Mutating a minibinder against a HAD-superfamily hydrolase

The target is a HAD-superfamily hydrolase (subfamily IA, variant 3) from Alteromonadales, or possibly one domain of it: MHSNKQLLENPENNKYSVIIFDWDGTLMDSIDKIINCVIQAAKLSDILAPSPQAIRDIIGLSLDKAMEILFPMLSPAKQQQLIDAYRHQYTYLNKQNTPFYPGIKAWLKVLKQQGYLLAVATGKGRKGLDRQLLQYEVTDLFSITYCADETLSKPDPLMLNNILEALSINAEQALMIGDSSFDLEMANNANVDCIGVTYGVHSDAVLSQYKPIAILSDLPTQLWKYI

The starting design is a 79-residue minibinder: DDLLAAGAGGFTRRQRRLARIAVLFIRAMGYSPDNFADIRDFVRRLVEENDPDLYERLKDYIDATTTAEELADLMAEVA

This is the structural model for those sequences.
Amino acid sequence: MHSNKQLLENPENNKYSVIIFDWDGTLMDSIDKIINCVIQAAKLSDILAPSPQAIRDIIGLSLDKAMEILFPMLSPAKQQQLIDAYRHQYTYLNKQNTPFYPGIKAWLKVLKQQGYLLAVATGKGRKGLDRQLLQYEVTDLFSITYCADETLSKPDPLMLNNILEALSINAEQALMIGDSSFDLEMANNANVDCIGVTYGVHSDAVLSQYKPIAILSDLPTQLWKYI
Amino acid sequence: DDLLAAGAGGFTRRQRRLARIAVLFIRAMGYSPDNFADIRDFVRRLVEENDPDLYERLKDYIDATTTAEELADLMAEVA
């Protein structure tokens, strides 16, 4: 079933109908909290914590995949215990603030007012994402959101293909924006154009390997010339 | 405000679009004295990143604003 082009007409002089975002590290200033929560979950479980860099490198994957990579010698049951401990740390014990990066919330409203559909494709679980959407009062900004517990983990293209199908949009009319190689590789696997950001999980050198249209340091001021 | 003195008597369609984006952003941030410096800095960067010639024409007018409402009015005259 191909998209209905009449329903997906872009604003004047614009290739893209939908802009698809990762959440943590792209829109939300949350990388430090994630790292600290993994470290504390490991410590409270009497397990040697991975280095901060090792933890940073897996941000963007589902928790299942992340724990398999960080703790490969642990049983699935022990990995699940760490997932539960991490979620408890993140939700209840760690009080670090994870705001939108500066200007992002206002900018998302402007993108919507300019006629773009907005979507989220995140390694975060559904309960975690819904909590933050409610907390920051942005649920209505996004036409659709997909979470890691609802699909295959990045970089599998299924998450993006599900978004495209739900919105009846061709891959050529979508733009993926992310801060990790997982985001950009997922976009490549789905034949979706991608843009990287400099301030998140992975370096410009890593992100450049996935042929992004651009790598930007500030979305609210720099994205407009690409869309 | 006399923006004809800021430029050669007019603004292009692309410059007017950029100014509309600026107005919408200012409104989305809200009008508060506490965040005006951040809003003005954002508008400077937005204009400079996307149209350096427009920025050179407007920068002194932007710098002269003292409230978000004044800045929105300035950008609305371009739009």

The site centres on two helical stretches of the target, A106 to Q114 and P220 to K225. From binder helix 2, I21, L24, F25, A28 and M29 lie mainly against the first. From helix 3, F42, R45, L46, E49 and N50 meet the second. All structures and binding effects here are computed predictions, not measurements. Each round mutates binder residues in the current lead, the best design so far.

Round 1. Would the F42->L variant bind the target less well than the starting design?

Result: No, it is predicted to bind better, and becomes the current lead. Phenylalanine rests against target P220 and T221, whereas the smaller leucine only grazes T221. Binder F25 gains contact with target V110, while binder E49 loses its salt bridge to target K225. These mixed changes do not clearly explain the gain.

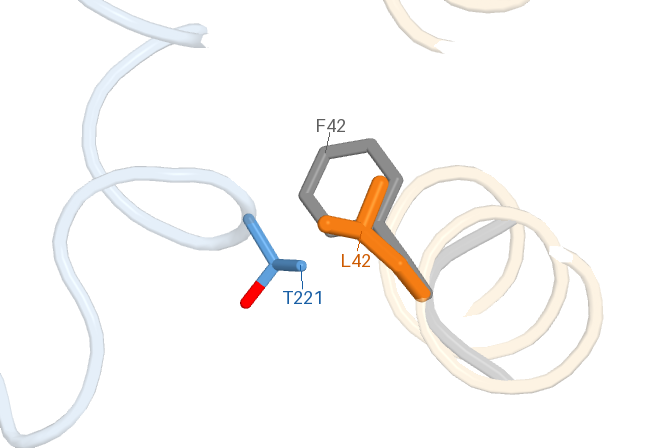
F42->L beside target T221, with the old binder laid onto the new pose, the old side chain gray, the new one orange and the target blue. The close-ups each come from a single predicted structure, whose polar contacts are dashed; the discussion ignores those that don't recur across predictions.

Round 2. Briefly: Q15->K, I21->N and E49->N, and binding?

Result: They greatly impair predicted binding. Position 15 makes no steady contact either way. N21 still meets target W224, but a polar amide probably suits that ring less than isoleucine does. The shorter N49 trades a backbone hydrogen bond with target K225 for a hydrogen bond to T221. No single mutation can be blamed.

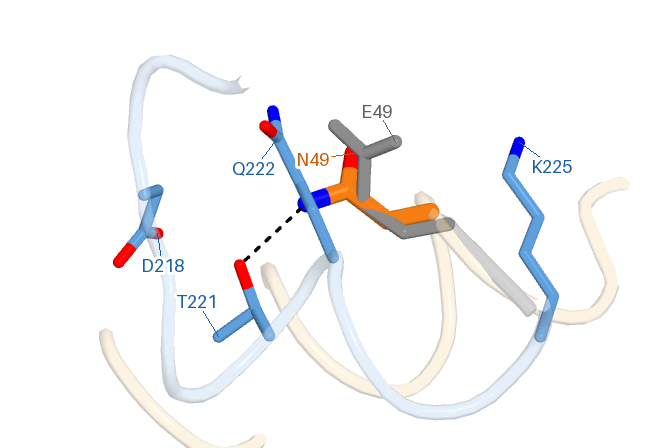
E49->N with target D218, T221, Q222 and K225.

Round 3. Is the R14->I, Q15->F, L24->F variant a weaker or stronger partner for the target?

Result: Much weaker, the prediction suggests. On helix 2, positions 14 and 15 stay off the interface. F24 keeps leucine's contacts with target V110 and Q113 and adds Q114, but binder L46 loses target W224. The contacts leave so large a drop unexplained.

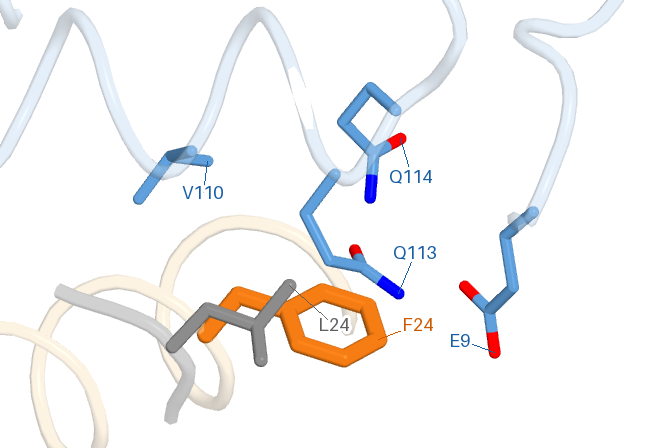
L24->F with target E9, V110, Q113 and Q114.

Round 4. Would the L24->Q, F25->Y, D60->P variant bind less well than the current lead?

Result: No, it is expected to bind better, and all three mutations carry forward. Q24 still lies against target V110 and Q113, and adds a hydrogen bond to Q114. Y25 keeps most of phenylalanine's packing while hydrogen bonding to target W224 and the P220 backbone. Binder R17 also gains a hydrogen bond to target Q114, and binder E49 recovers its salt bridge. Position 60, in helix 4, is off the interface. Adding polar bonds while largely preserving packing may be what helps.

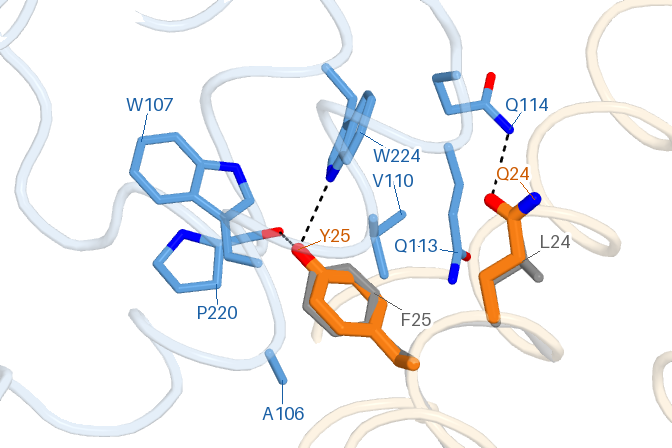
F25->Y and L24->Q with target A106, W107, V110, Q113, Q114, P220 and W224.

Round 5. Briefly: what do Q24->K, L42->I and E49->K do to binding?

Result: They are predicted to impair it severely. The variant cannot be placed reliably, so its contacts are unknown. In the current lead, Q24 hydrogen bonds to target Q114, L42 brushes P220 and T221, and E49 pairs with K225. Lysine at 49 could turn that attraction into repulsion.

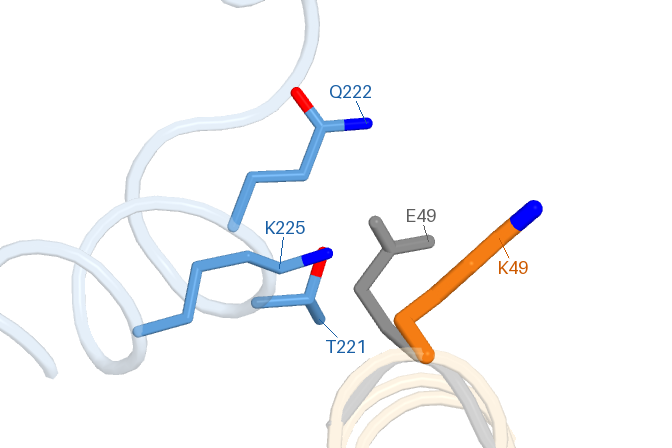
E49->K near target T221, Q222 and K225, with the variant laid onto the earlier design's pose.

Round 6. Is the R17->K, R20->I, N50->L variant a weaker or stronger partner?

Result: Apparently neither, as modelled, so the current lead stays. On helix 2, R17 has a salt bridge to target E12 and a hydrogen bond to Q114, whereas K17 only skims L8 and Q114. Position 20 gains a faint touch on target Q114. L50 exchanges a hydrogen bond to the target's T221 backbone for packing against W224 and K225. The binder shifts, and the new packing may offset the lost bonds.

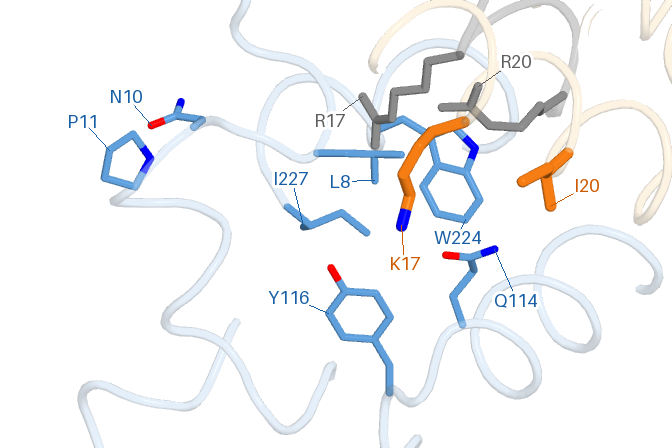
R17->K and R20->I with target residues including L8, Q114, Y116 and W224.

Round 7. Would the G7->D, Q24->L, Y25->F variant bind less well than the current lead?

Result: Yes, far less well, by prediction. Position 7, in helix 1, remains out of contact. L24 and F25 cover much the same surface but cannot form the hydrogen bonds to target Q114, P220 and W224. Binder R17 and I21 also lose target Q114. This mirrors round 4 and suggests that the polar pair matters, although D7 may contribute.

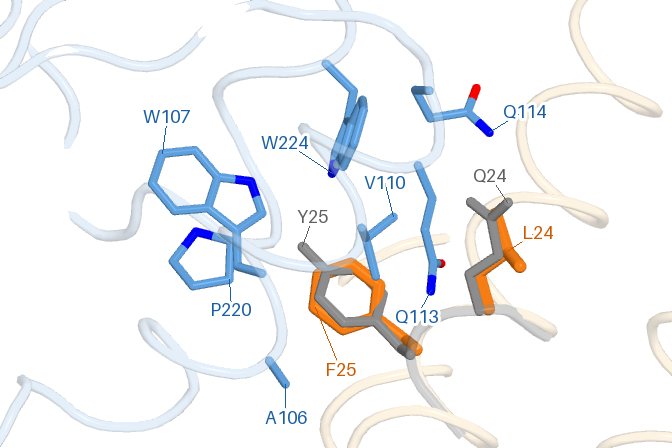
Y25->F and Q24->L with target A106, W107, V110, Q113, Q114, P220 and W224.

Round 8. Briefly: A28->P, L46->Y and N50->L, and binding?

Result: They sharply impair computed binding, and no dependable arrangement emerges. Beforehand, A28 touches target A106 and K109, while L46 and N50 engage target T221. Proline may distort helix 2, or the bulky tyrosine may crowd the interface. N50->L is a less likely culprit, being tolerated among the mutations of round 6.

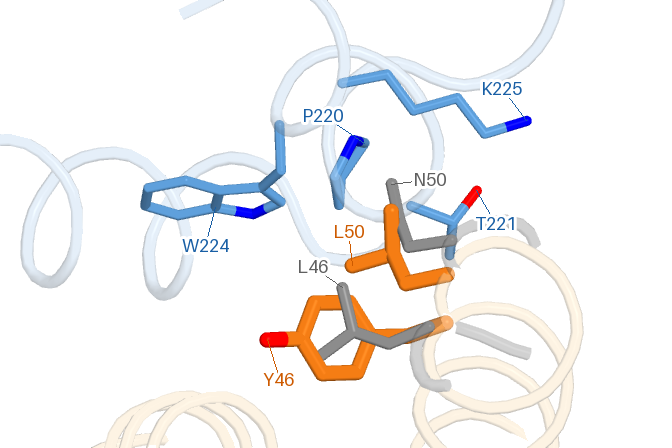
L46->Y and N50->L with target P220, T221, W224 and K225.

Round 9. Is the R17->G, R20->N, L42->R variant a weaker or stronger partner?

Result: Far weaker, according to the prediction, with no trustworthy placement on the target. R20 has no steady contact to lose, but glycine at 17 removes the side chain that reaches target E12 and Q114, and may loosen the helix. Arginine at 42 would bring a charge beside target P220 and T221, where a nonpolar group probably fits better.

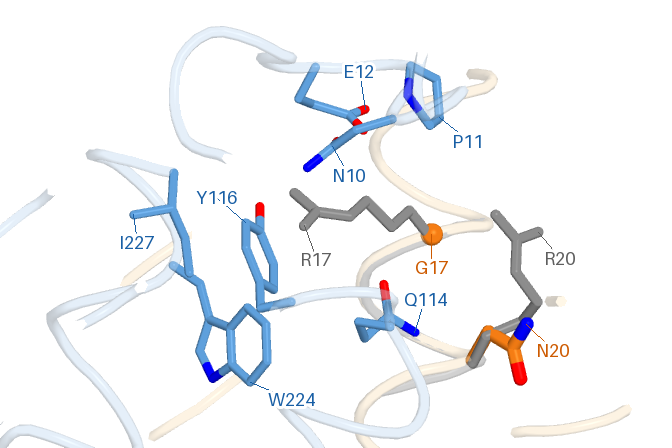
R17->G and R20->N near target E12, Q114, Y116 and W224, with the variant laid onto the earlier design's pose.

Round 10. Would the N50->P variant bind less well than the current lead?

Result: Yes, it is predicted to bind much less well. Asparagine's hydrogen bond to the target's T221 backbone gives way to glancing contact with T221 and K225. Binder A28, M29 and E49 lose contact with target K109, A106 and T221 respectively. Since round 6 gives up the same bond without net cost, proline probably does further harm by disturbing helix 3 and supplying little packing.

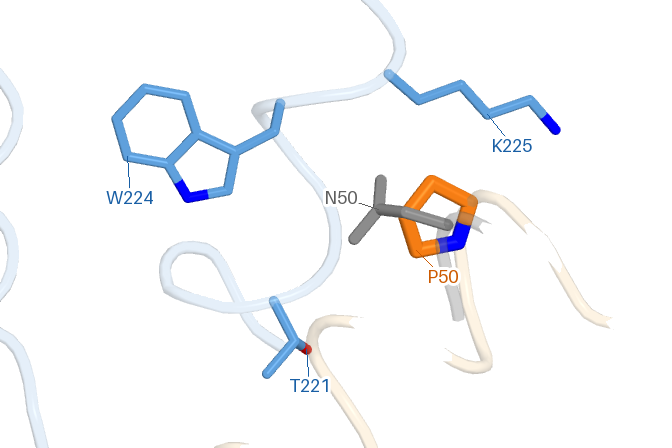
N50->P with target T221, W224 and K225.

Round 11. Briefly: how do R13->S, R17->E and Y25->H affect binding?

Result: They impair modelled binding heavily. On helix 2, S13 loses a faint contact with target E12, and E17 loses the salt bridge to it, now sharing its negative charge. H25 keeps some packing but loses target A106, P220 and the hydrogen bond to W224. Both the charge reversal and the smaller ring are plausible causes.

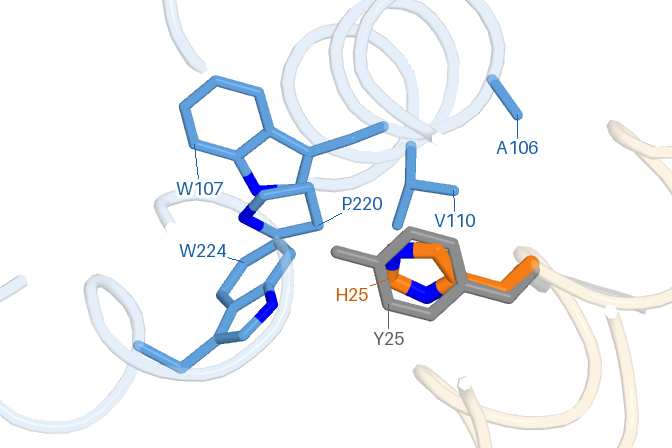
Y25->H with target A106, W107, V110, P220 and W224.

Round 12. Is the Y61->R variant a weaker or stronger partner?

Result: Neither, by prediction, and the mutation is not kept. Position 61, in helix 4, has no steady target contact with either side chain, which probably explains its tolerance.

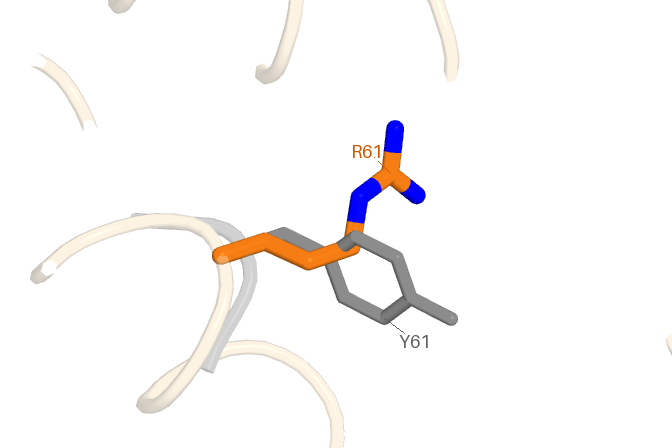
Y61->R, with no target residue near enough to be drawn.

Round 13. Would the R40->K, L42->F, V47->F variant bind less well than the current lead?

Result: No, it is predicted to bind better, and becomes the current lead. On helix 3, positions 40 and 47 stay off the interface, while F42 restores fuller packing against target P220 and T221. Binder I21 gains target V110. Binder Y25 gains target G103 but leaves V110 and P220, and its hydrogen bonds no longer appear. Because round 1 favors leucine at 42, the gain may depend on the changed surroundings, or come from K40 or F47.

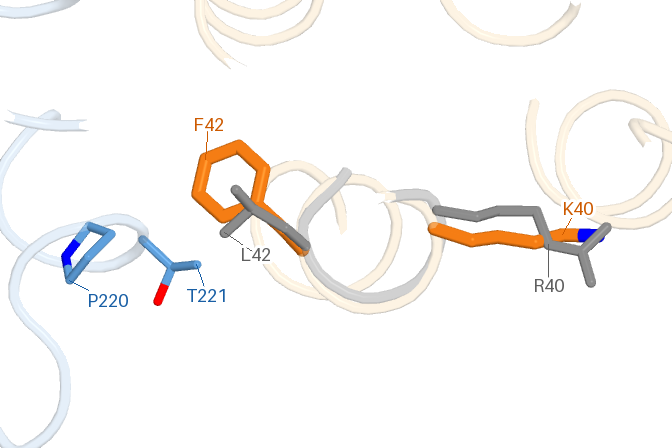
L42->F and R40->K with target P220 and T221.

Round 14. Briefly: Y25->F, A28->Y and Y31->P, and binding?

Result: They impair predicted binding. F25 meets target G103, A106 and W107 just as tyrosine does, and Y28 adds contact with target V110 and a hydrogen bond to Q113. The contacts therefore do not explain the loss. P31, in a loop off the interface, might strain the binder's backbone.

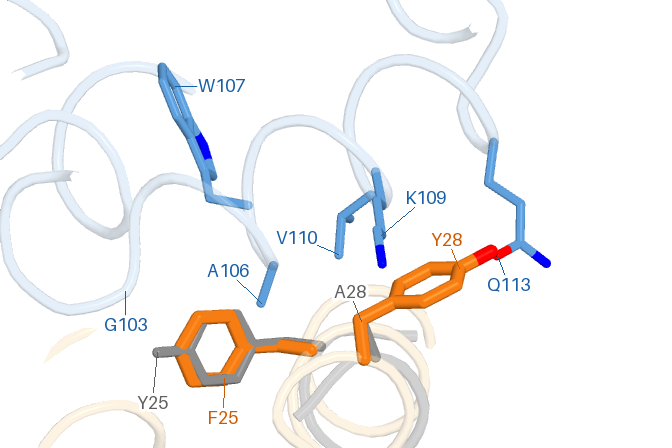
Y25->F and A28->Y with target G103, A106, W107, K109, V110 and Q113.

Round 15. Is the R17->Y, Q24->G, E49->Q variant a weaker or stronger partner?

Result: Weaker, it appears from the prediction. In the current lead, R17 hydrogen bonds to target Q114, Y116 and the I227 backbone, whereas Y17 lies against E9, N10 and P11. G24 loses the hydrogen bond to target Q114 and most of its packing. Q49 keeps target Q222 but drops the backbone hydrogen bond with K225. Binder I21 also loses target V110 and Q114, so a looser hold around Q114 may be responsible.

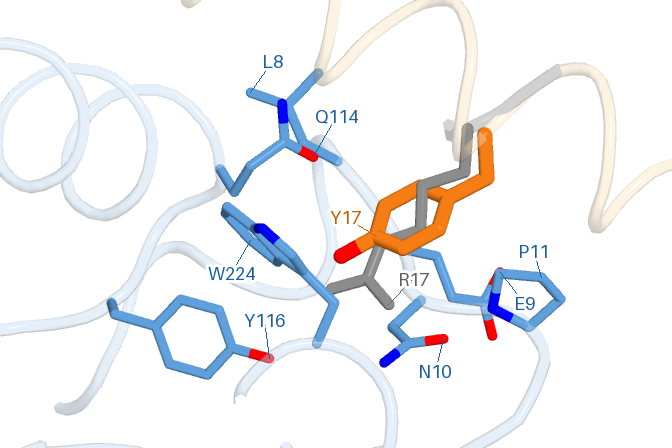
R17->Y with target residues including E9, N10, P11, Q114 and Y116.

The best design overall comes from round 13 and is predicted to bind far better than the start. It carries L24->Q, F25->Y, R40->K, V47->F and D60->P, with position 42 back at phenylalanine: DDLLAAGAGGFTRRQRRLARIAVQYIRAMGYSPDNFADIKDFVRRLFEENDPDLYERLKPYIDATTTAEELADLMAEVA

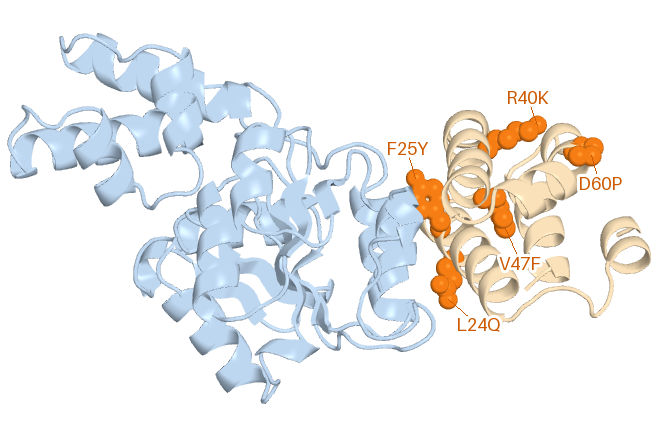
The final complex, with the target pale blue, the binder pale orange and side chains that differ from the start as orange spheres.

The predictions favor a binder that combines nonpolar packing with well-placed polar groups. On helix 2, that means a hydrophobic I21 against target V110 and W224, tyrosine at 25 against target A106 and W107, and R17 and Q24 hydrogen bonding to target Q114. The small A28 and nonpolar M29 also cover target A106. On helix 3, they favor a hydrophobic residue at 42, leucine or phenylalanine depending on context, beside target P220 and T221. Nearby, binder R45, never varied, pairs with target D218, binder E49 engages target Q222 and K225, and binder N50 bonds to the target's T221 backbone, although leucine may serve at 50.

The clearest thing to avoid is proline at 50. On evidence from combined mutations, the predictions also disfavor reversing the charge at 17 or 49, placing asparagine at 21, cutting 17 or 24 down to glycine, and stripping the polar groups from 24 and 25 together.